Designing a minibinder against Giardia adenylate kinase

The target was the adenylate kinase/UMP-CMP kinase of Giardia intestinalis.

Target sequence: MKVIVFLLGGPGAGKSTQADLLAKHPKVACVGAGDCLRAEMNRAGSEHAAYIKECIANGVIVDGMITAALLHDFCVTSNKEVIIIDGFPRSVNNYNCFLKIFGETPHIMLTLSCSEETLRNRIRQRILSKSTRIDDNEETLMKRIAIYNSETQEIYRELDRKGMRINVEATNNIEETHQRILNKLALYFE

Starting binder sequence: MSERLEEILSYMDPDEQKFMRLMLEQFKKSGYDEKKVYSFFKQFMNDDELDILYIMADILEEER

Structure prediction before any mutation:
Amino acid sequence: MKVIVFLLGGPGAGKSTQADLLAKHPKVACVGAGDCLRAEMNRAGSEHAAYIKECIANGVIVDGMITAALLHDFCVTSNKEVIIIDGFPRSVNNYNCFLKIFGETPHIMLTLSCSEETLRNRIRQRILSKSTRIDDNEETLMKRIAIYNSETQEIYRELDRKGMRINVEATNNIEETHQRILNKLALYFE
Amino acid sequence: MSERLEEILSYMDPDEQKFMRLMLEQFKKSGYDEKKVYSFFKQFMNDDELDILYIMADILEEER
């Protein structure tokens, strides 16, 4: 019986960095929903590869049942006690697909958020660190954050209602943010 | 594809470049409408990849 933790975070929240750090813990494996789909698309003998490639060619969202099945396969084959599912679910439909495939609820959803100031600073640092000049477009990046929030609002509220979501506010200090996450997940590492 | 976009792509390995080009093609097909394709992008990409794609999508839209 494995501990299942959903990990979500909007643009600029640093979710990938924190997922990588969590994956270093001896009891933890991380699996990205997107990584699963891209790996399956390229896997020899995959019964889903042609469908996923067709979805990409047509700009169509992959059936969440397939994504949930791939995540389940990862969880069943992993030797780790705690599985961090990165970037899934992002909708109530995704969550329902998870429930159908796994036949159980997750232990918790951990969401990363950033203050507007932290997000603006991270965006500036990323732009300034490129070797080419990329035009500053903070307004467009804020619109993308708004889209993320509008699309995840329903699943966040649903899991809040069930007492199944914990939020961590990310700071500009990666290690501090990591410790905040570990403190929230400490119960599951025992 | 413009010189700016090709420079950003040059930091990626060939498989990642191919994948990013497919994503930018879907952005163009949407009529440069990020809202229409956001959920599609998010299903395949982690935060770092998405942040780079957003920068590239902005450049692509600016240069259309």
């Amino acid at each position: 019986m494995k501990v299942i933790v959903f990990l979500l975070g909007g643009p600029g929240a640093g979710k990938s960095t924190q997922a990588d750090l969590l994956a270093k813990h001896p009891k933890v494996a991380c699996v990205g929903a997107g990584d699963c789909l891209r790996a399956e698309m390229n896997r020899a003998g995959s019964e889903h590869a042609a469908y996923i490639k067709e979805c990409i060619a047509n700009g169509v969202i992959v059936d969440g049942m397939i994504t949930a099945a791939l995540l389940h396969d990862f969880c069943v084959t992993s030797n780790k006690e705690v599985i961090i599912i990165d970037g899934f679910p992002r909708s109530v439909n995704n969550y329902n697909c998870f429930l159908k495939i796994f036949g159980e609820t997750p232990h918790i959803m951990l969401t990363l958020s950033c203050s507007e100031e932290t997000l603006r600073n991270r965006i500036r640092q990323r732009i300034l660190s490129k070797s080419t000049r990329i035009d500053d477009n903070e307004e467009t990046l804020m619109k993308r954050i708004a889209i993320y929030n509008s699309e995840t609002q329903e699943i966040y509220r649903e899991l809040d209602r069930k007492g199944m979501r914990i939020n961590v506010e990310a700071t500009n200090n990666i290690e501090e943010t990591h410790q905040r996450i570990l403190n929230k997940l400490a119960l599951y590492f025992e | 594809m413009s010189e700016r976009l090709e420079e950003i792509l040059s930091y990626m390995d060939p498989d990642e470049q191919k994948f990013m080009r497919l994503m930018l093609e879907q952005f163009k097909k949407s009529g440069y409408d990020e809202k229409k394709v956001y959920s599609f992008f998010k299903q395949f990409m982690n935060d770092d990849e998405l942040d780079i794609l957003y920068i590239m999508a902005d450049i692509l839209e600016e240069e259309r």

All structures and outcomes here were computed by a predictive model, and none was measured.

The first variant made the binder changes F19Y, Y38M, F40L and Q43L. F19, in helix 2, had rested on target R38. In helix 3, Y38 had touched target I147, Y148 and E151, F40 had covered target I56, G59 and V60, and Q43 had lain against target L37, I61 and V62, hydrogen bonding to the V62 backbone. The result was a poorer predicted binder than the start, with no reliable placement on the target. Leucine cannot make glutamine's side-chain hydrogen bonds, which was one possible cause.

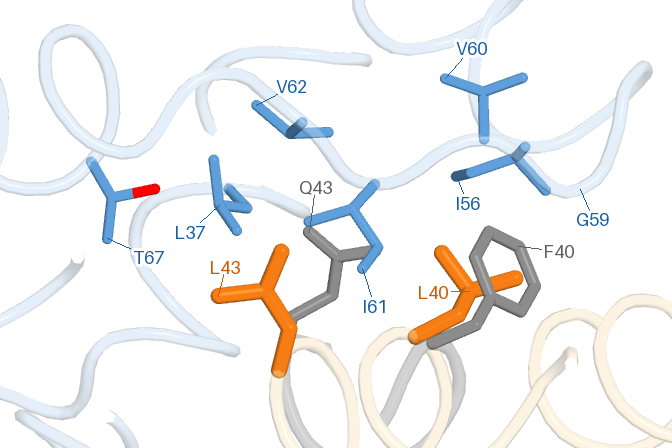
Binder changes Q43L and F40L near target L37, I56 and G59 to V62, with old side chains gray, new ones orange and target residues blue. These views use one predicted model apiece and draw its polar contacts as dashes; the text counts only contacts that most of the models share.

Next came F19H, L22I and F44V. F19 had touched target R38 and L22 target I56, while F44, in helix 3, had nestled among target L37, R38, I56 and V62. These changes were expected to hurt, and the binder's position became uncertain. Valine was perhaps too short for this largely hydrophobic patch.

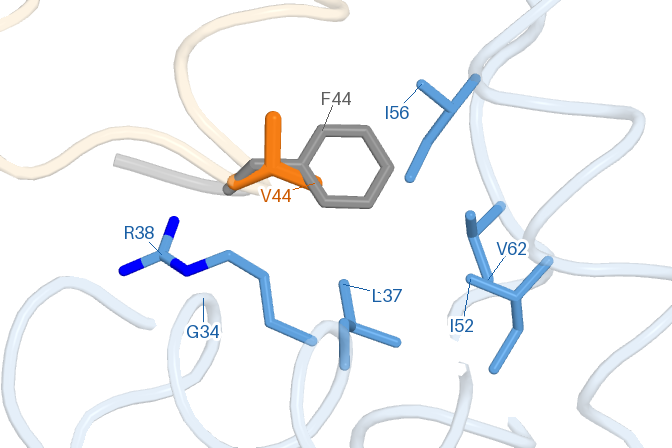
F44V with target L37, R38, I56 and V62.

E7T altered a helix 1 residue with no lasting target contact, and F19I replaced the ring against target R38. Predicted binding was about level, so the start was retained. I19 leaned on target I56 instead, suggesting that position 19 did not need an aromatic ring.

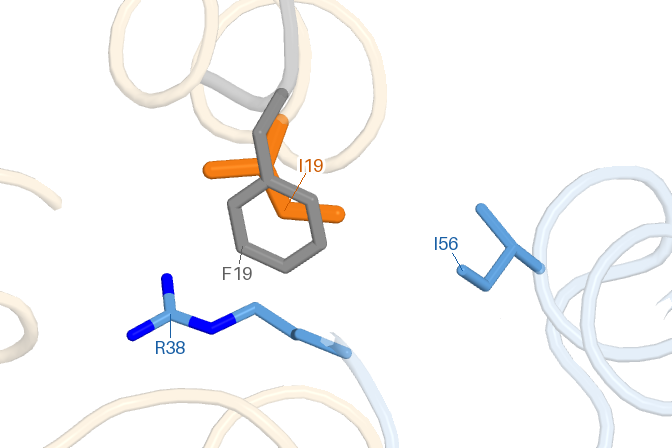
F19I with target R38 and I56.

Another variant paired E7F, at the same noncontacting site, with Q26L in helix 2. Q26 had hydrogen bonded to the backbone of target I56, A57 and G59. This was a poorer predicted binder, without a dependable pose. Exposed backbone favors polar partners, so losing the glutamine amide may have mattered.

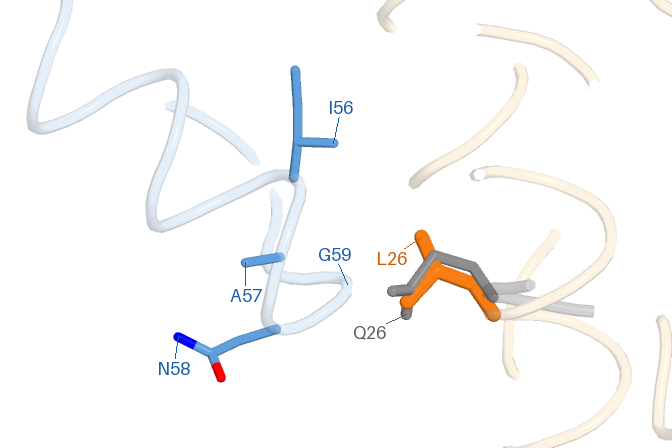
Q26L with target I56 to G59.

Y11F changed a helix 1 residue that had no regular target partner, while Y54R removed a helix 4 ring lying on target R144. The pair was expected to hurt, and the complex could not be modelled with confidence. Repulsion between the two arginines was a plausible cause.

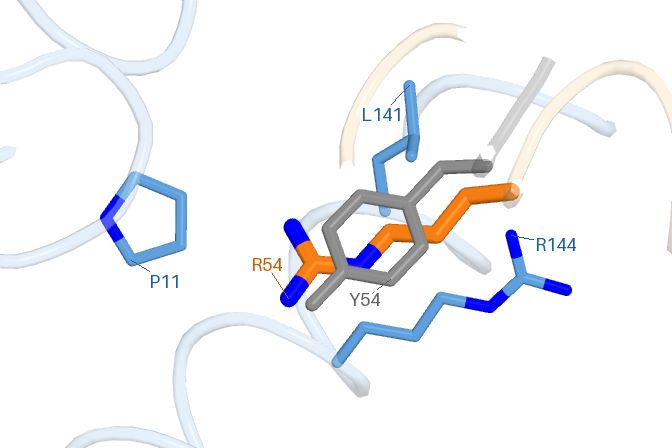
Y54R with target P11, L141 and R144.

Also in helix 4, E49V replaced the salt bridge partner of target R38, and I55M a residue touching target I134. The variant was a poorer predicted binder with no clear docking position. Valine could not balance the arginine's charge, though either change might have been responsible.

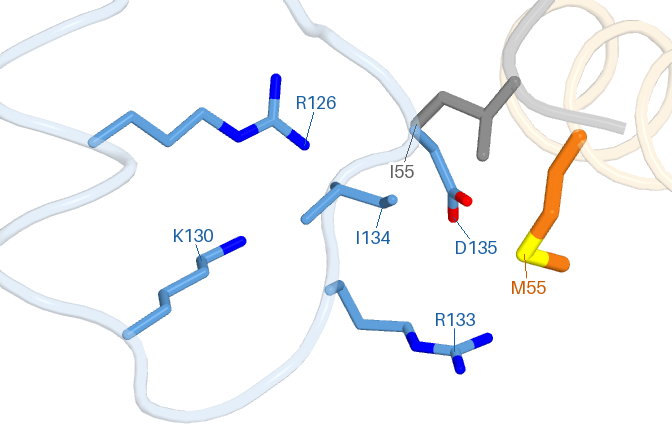
I55M with target R126, R133, I134 and D135.

F44W enlarged the ring among target L37, R38, I56 and V62, and I52L changed a helix 4 residue with no consistent target contact. The pair was expected to make little difference and was not kept. W44 reached target M41 and I52 but lost V62 and the backbone hydrogen bond to R38, while L52 grazed target I134. Gains and losses may have cancelled.

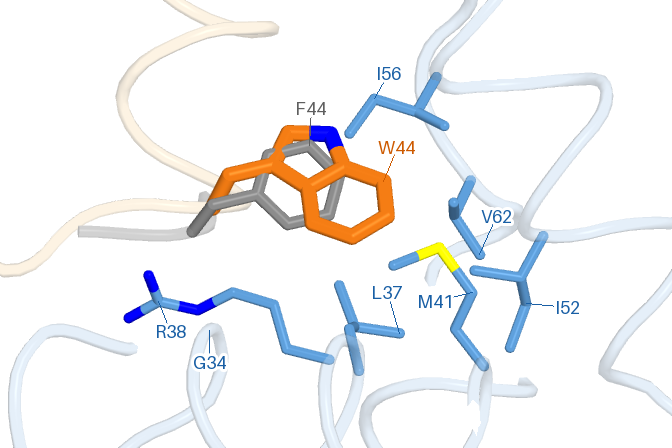
F44W with target L37, R38, M41, I52, I56 and V62.

K42E reversed the charge of a helix 3 residue that had lain against target R90 and hydrogen bonded to it through the backbone. Y54F removed the hydroxyl from the ring on target R144. This was a better predicted binder, and it became the best design so far. E42 formed a salt bridge with R90, F54 stayed on R144, and binder D58 paired with target K143. Turning like charges into opposite ones probably contributed, although neither change was tested alone.

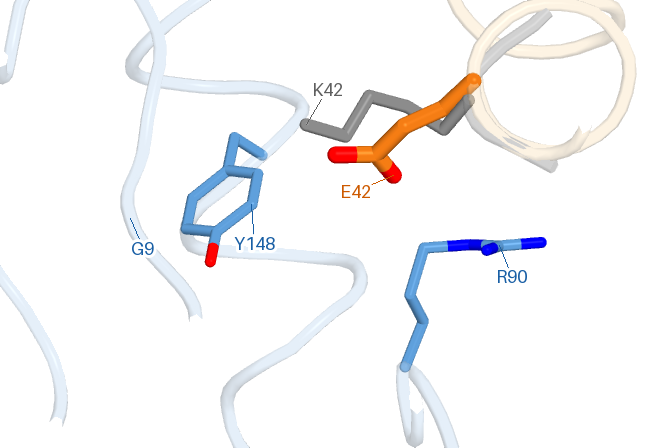
K42E with target G9, R90 and Y148.

On this new background came R4E, at a helix 1 site with no stable target contact, and M23F, at a helix 2 site that had brushed target I56. They were expected to hurt. E4 reached target S131 and R133, but F23 found no partner, and binder Q26 and D58 lost their contacts with target G59 and K143, respectively. The new contacts apparently did not repay those losses.

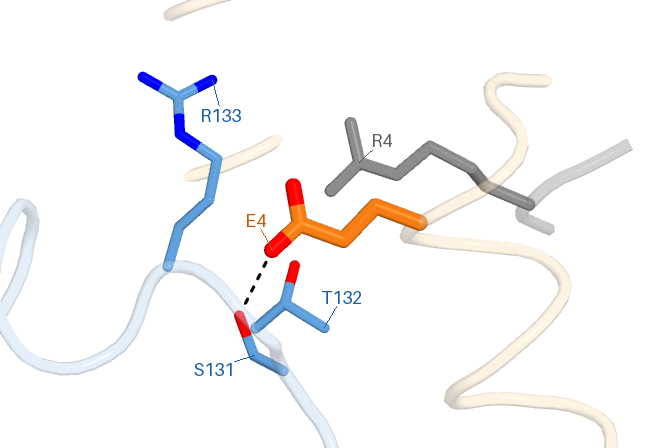
R4E with target S131, T132 and R133.

D15E, F19L, E34L and M45L were tried together. D15, in helix 2, and M45, in a loop, had no persistent target contacts. F19 had touched target R38, and E34, in helix 3, had formed a salt bridge with target K143. The set was expected to help, and all four changes were carried forward. L19 spanned target R38 and I56, L34 and L45 made only glancing contacts, and binder F44 gained target I52. Closer hydrophobic packing may have outweighed the lost salt bridge.

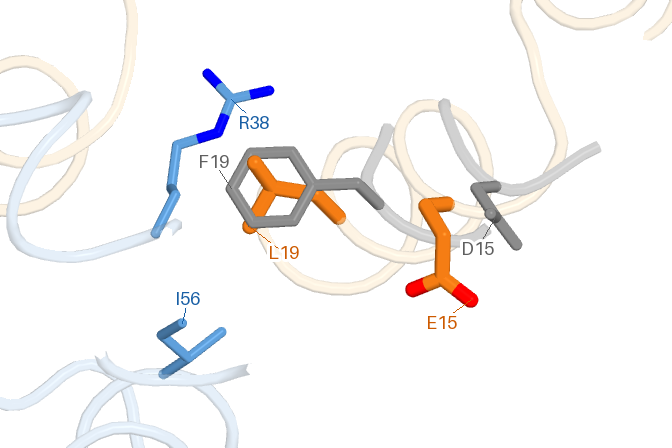
F19L and D15E with target R38 and I56.

The next variant combined K35M, F40T, L50W and D58Y. In helix 3, K35 had skimmed target I147, S150 and E151, and F40 had covered target I56, G59 and V60. In helix 4, L50 had rested on target R144, and D58 had engaged target T140 and K143. It was a much poorer predicted binder, with no credible pose. A shrunken hydrophobic contact, a crowding tryptophan or a lost charge could each have contributed.

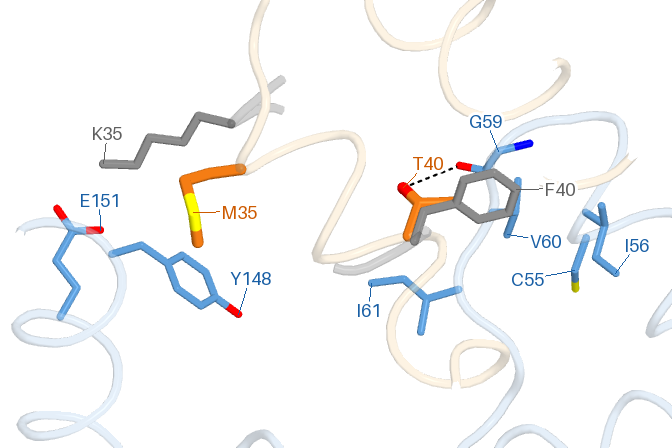
F40T and K35M with target I56, G59, V60, Y148 and E151.

E16Q in helix 2 and E62K in helix 4 changed residues with no sustained target contact, while L22A shortened a side chain resting on target I56. The outcome was a better predicted binder, which became the best design so far. Q16 just reached target R38, A22 only brushed I56, and K62 remained free. Binder D58 also lost its links to target T140 and K143, so the contacts did not explain the gain.

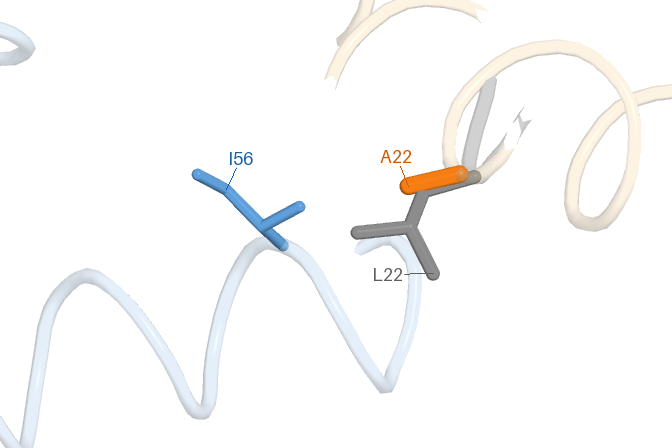
L22A with target I56.

E7D, L19A, L34F and D47S followed. E7 had no firm target contact, L19 had spanned target R38 and I56, and L34 had grazed target K143 and I147. D47, in helix 4, had formed salt bridges with target K15 and R144. The changes were expected to hurt considerably. D7 and A19 had no lasting partners, and F34 and S47 touched the target only lightly. Losing both the leucine's packing and the aspartate's charge was the likely cost.

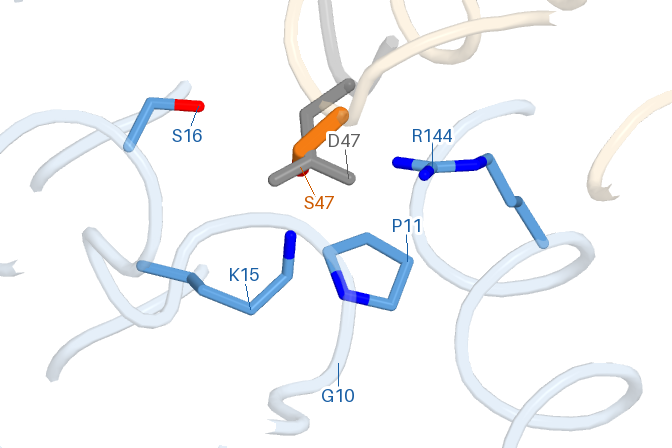
D47S with target K15, S16 and R144.

Another set comprised A22Y, S39V, Q43V and F44N. A22 had brushed target I56, and S39, in helix 3, had hydrogen bonded to target E151. Q43 and F44 had together covered target L37, I52, I56, I61 and V62. This was a far poorer predicted binder that could not be placed reliably. Valines lack side-chain hydrogen bonding groups, and asparagine probably suited the hydrophobic patch badly.

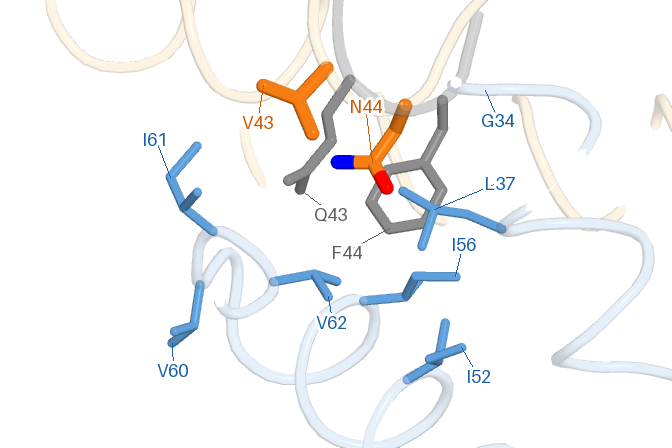
Q43V and F44N, laid onto the earlier design's pose, with target L37, I52, I56, I61 and V62.

E15R, Q26W, Y38W and F44Y came next. E15 had hydrogen bonded to target N42, and Q26 to the backbone of target A57. Y38 had lain on target I147, Y148 and E151, and F44 in the hydrophobic patch. The set was expected to hurt greatly. W26 still bonded to the backbone, but R15 lost its hydrogen bond, W38 kept only I147, and Y44 lost target I52. Binder D47 and L50 also parted from target R144, so the larger side chains may have shifted the fit.

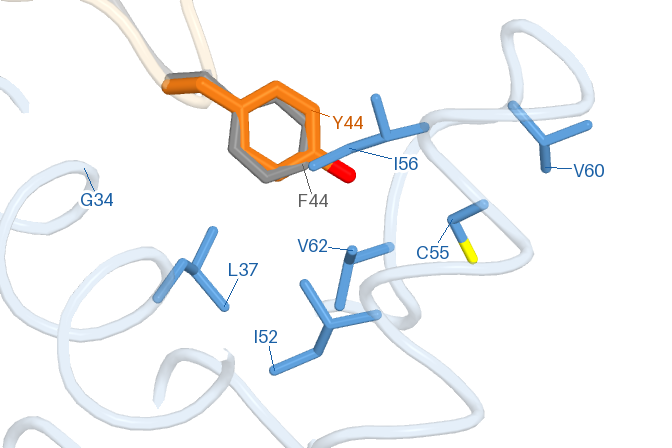
F44Y with target L37, I52, I56 and V62.

F40M replaced the ring over target I56, G59 and V60. With it came L45I, at a light contact with target R38, and E49K, at the salt bridge to that arginine. The variant was a much poorer predicted binder, and its pose was uncertain. Lysine may have repelled R38, and flexible methionine may have been a weak substitute for the ring.

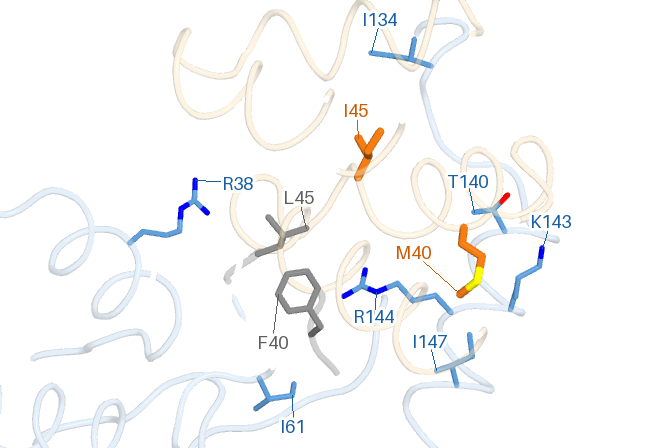
F40M and L45I, laid onto the earlier design's pose, with target R38, I61, R144 and I147.

Q26I and F40L changed residues that had both touched target G59, with Q26 also bonded to the backbone of target A57 and F40 resting on target I56 and V60. They were expected to hurt. I26 touched I56 and G59 without a hydrogen bond, and L40 kept G59 but traded I56 and V60 for target I61. This stretch seemed to prefer a polar amide beside a broad ring.

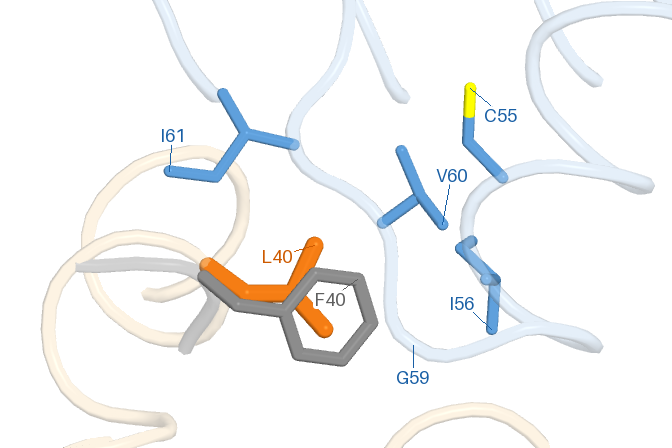
F40L with target I56, G59, V60 and I61.

E15Y, L19E and K35A replaced residues that had contacted, respectively, target N42, target R38 and I56, and target I147. The result was a far poorer predicted binder. Y15 kept a hydrogen bond to N42 and reached target M41, while A35 only skimmed the surface. E19 gained a salt bridge with R38 but left I56, suggesting that charge pairing could not replace hydrophobic packing there.

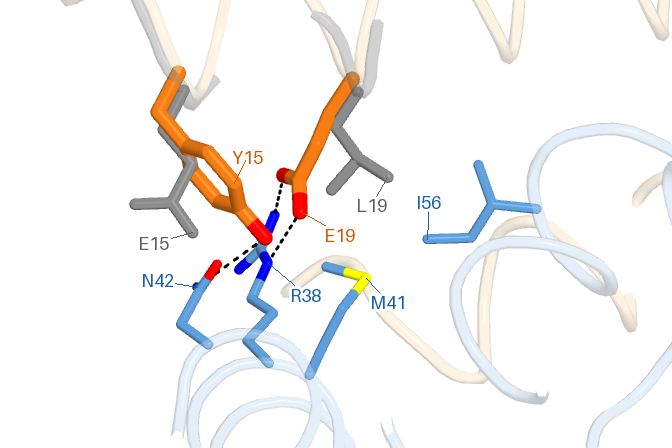
E15Y and L19E with target R38, M41, N42 and I56.

The best design overall carried D15E, E16Q, F19L, L22A, E34L, K42E, M45L, Y54F and E62K. It was a far better predicted binder than the start, with a confidently modelled interface.

Final binder sequence: MSERLEEILSYMDPEQQKLMRAMLEQFKKSGYDLKKVYSFFEQFLNDDELDILFIMADILEKER

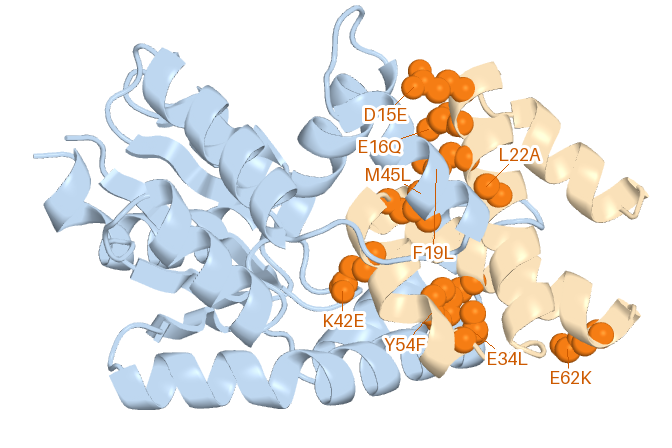
The whole final complex, with the target pale blue, the binder pale orange and side chains that differ from the start as orange spheres.

Because changes came in groups, preferences at single positions remain inferences. The predictions favor hydrophobic cover for the target surface formed by L37, I52, I56, V60 and V62, supplied by binder L19, F40 and F44, with tryptophan apparently tolerated at 44. They favor glutamines at binder 26 and 43 to bond with the target backbone, and binder Y38 and S39 against the target helix bearing I147 and E151.

The predictions also favor acids facing the target's basic residues: binder E42 at R90, D47 at K15 and R144, E49 at R38, and D51 at R144, with binder L50 and F54 lying against that same arginine. They disfavor small or charged residues at binder 19, small or polar ones at 44, loss of the ring at 40, aliphatic replacements for the two glutamines, and positive charge at 49 or 54.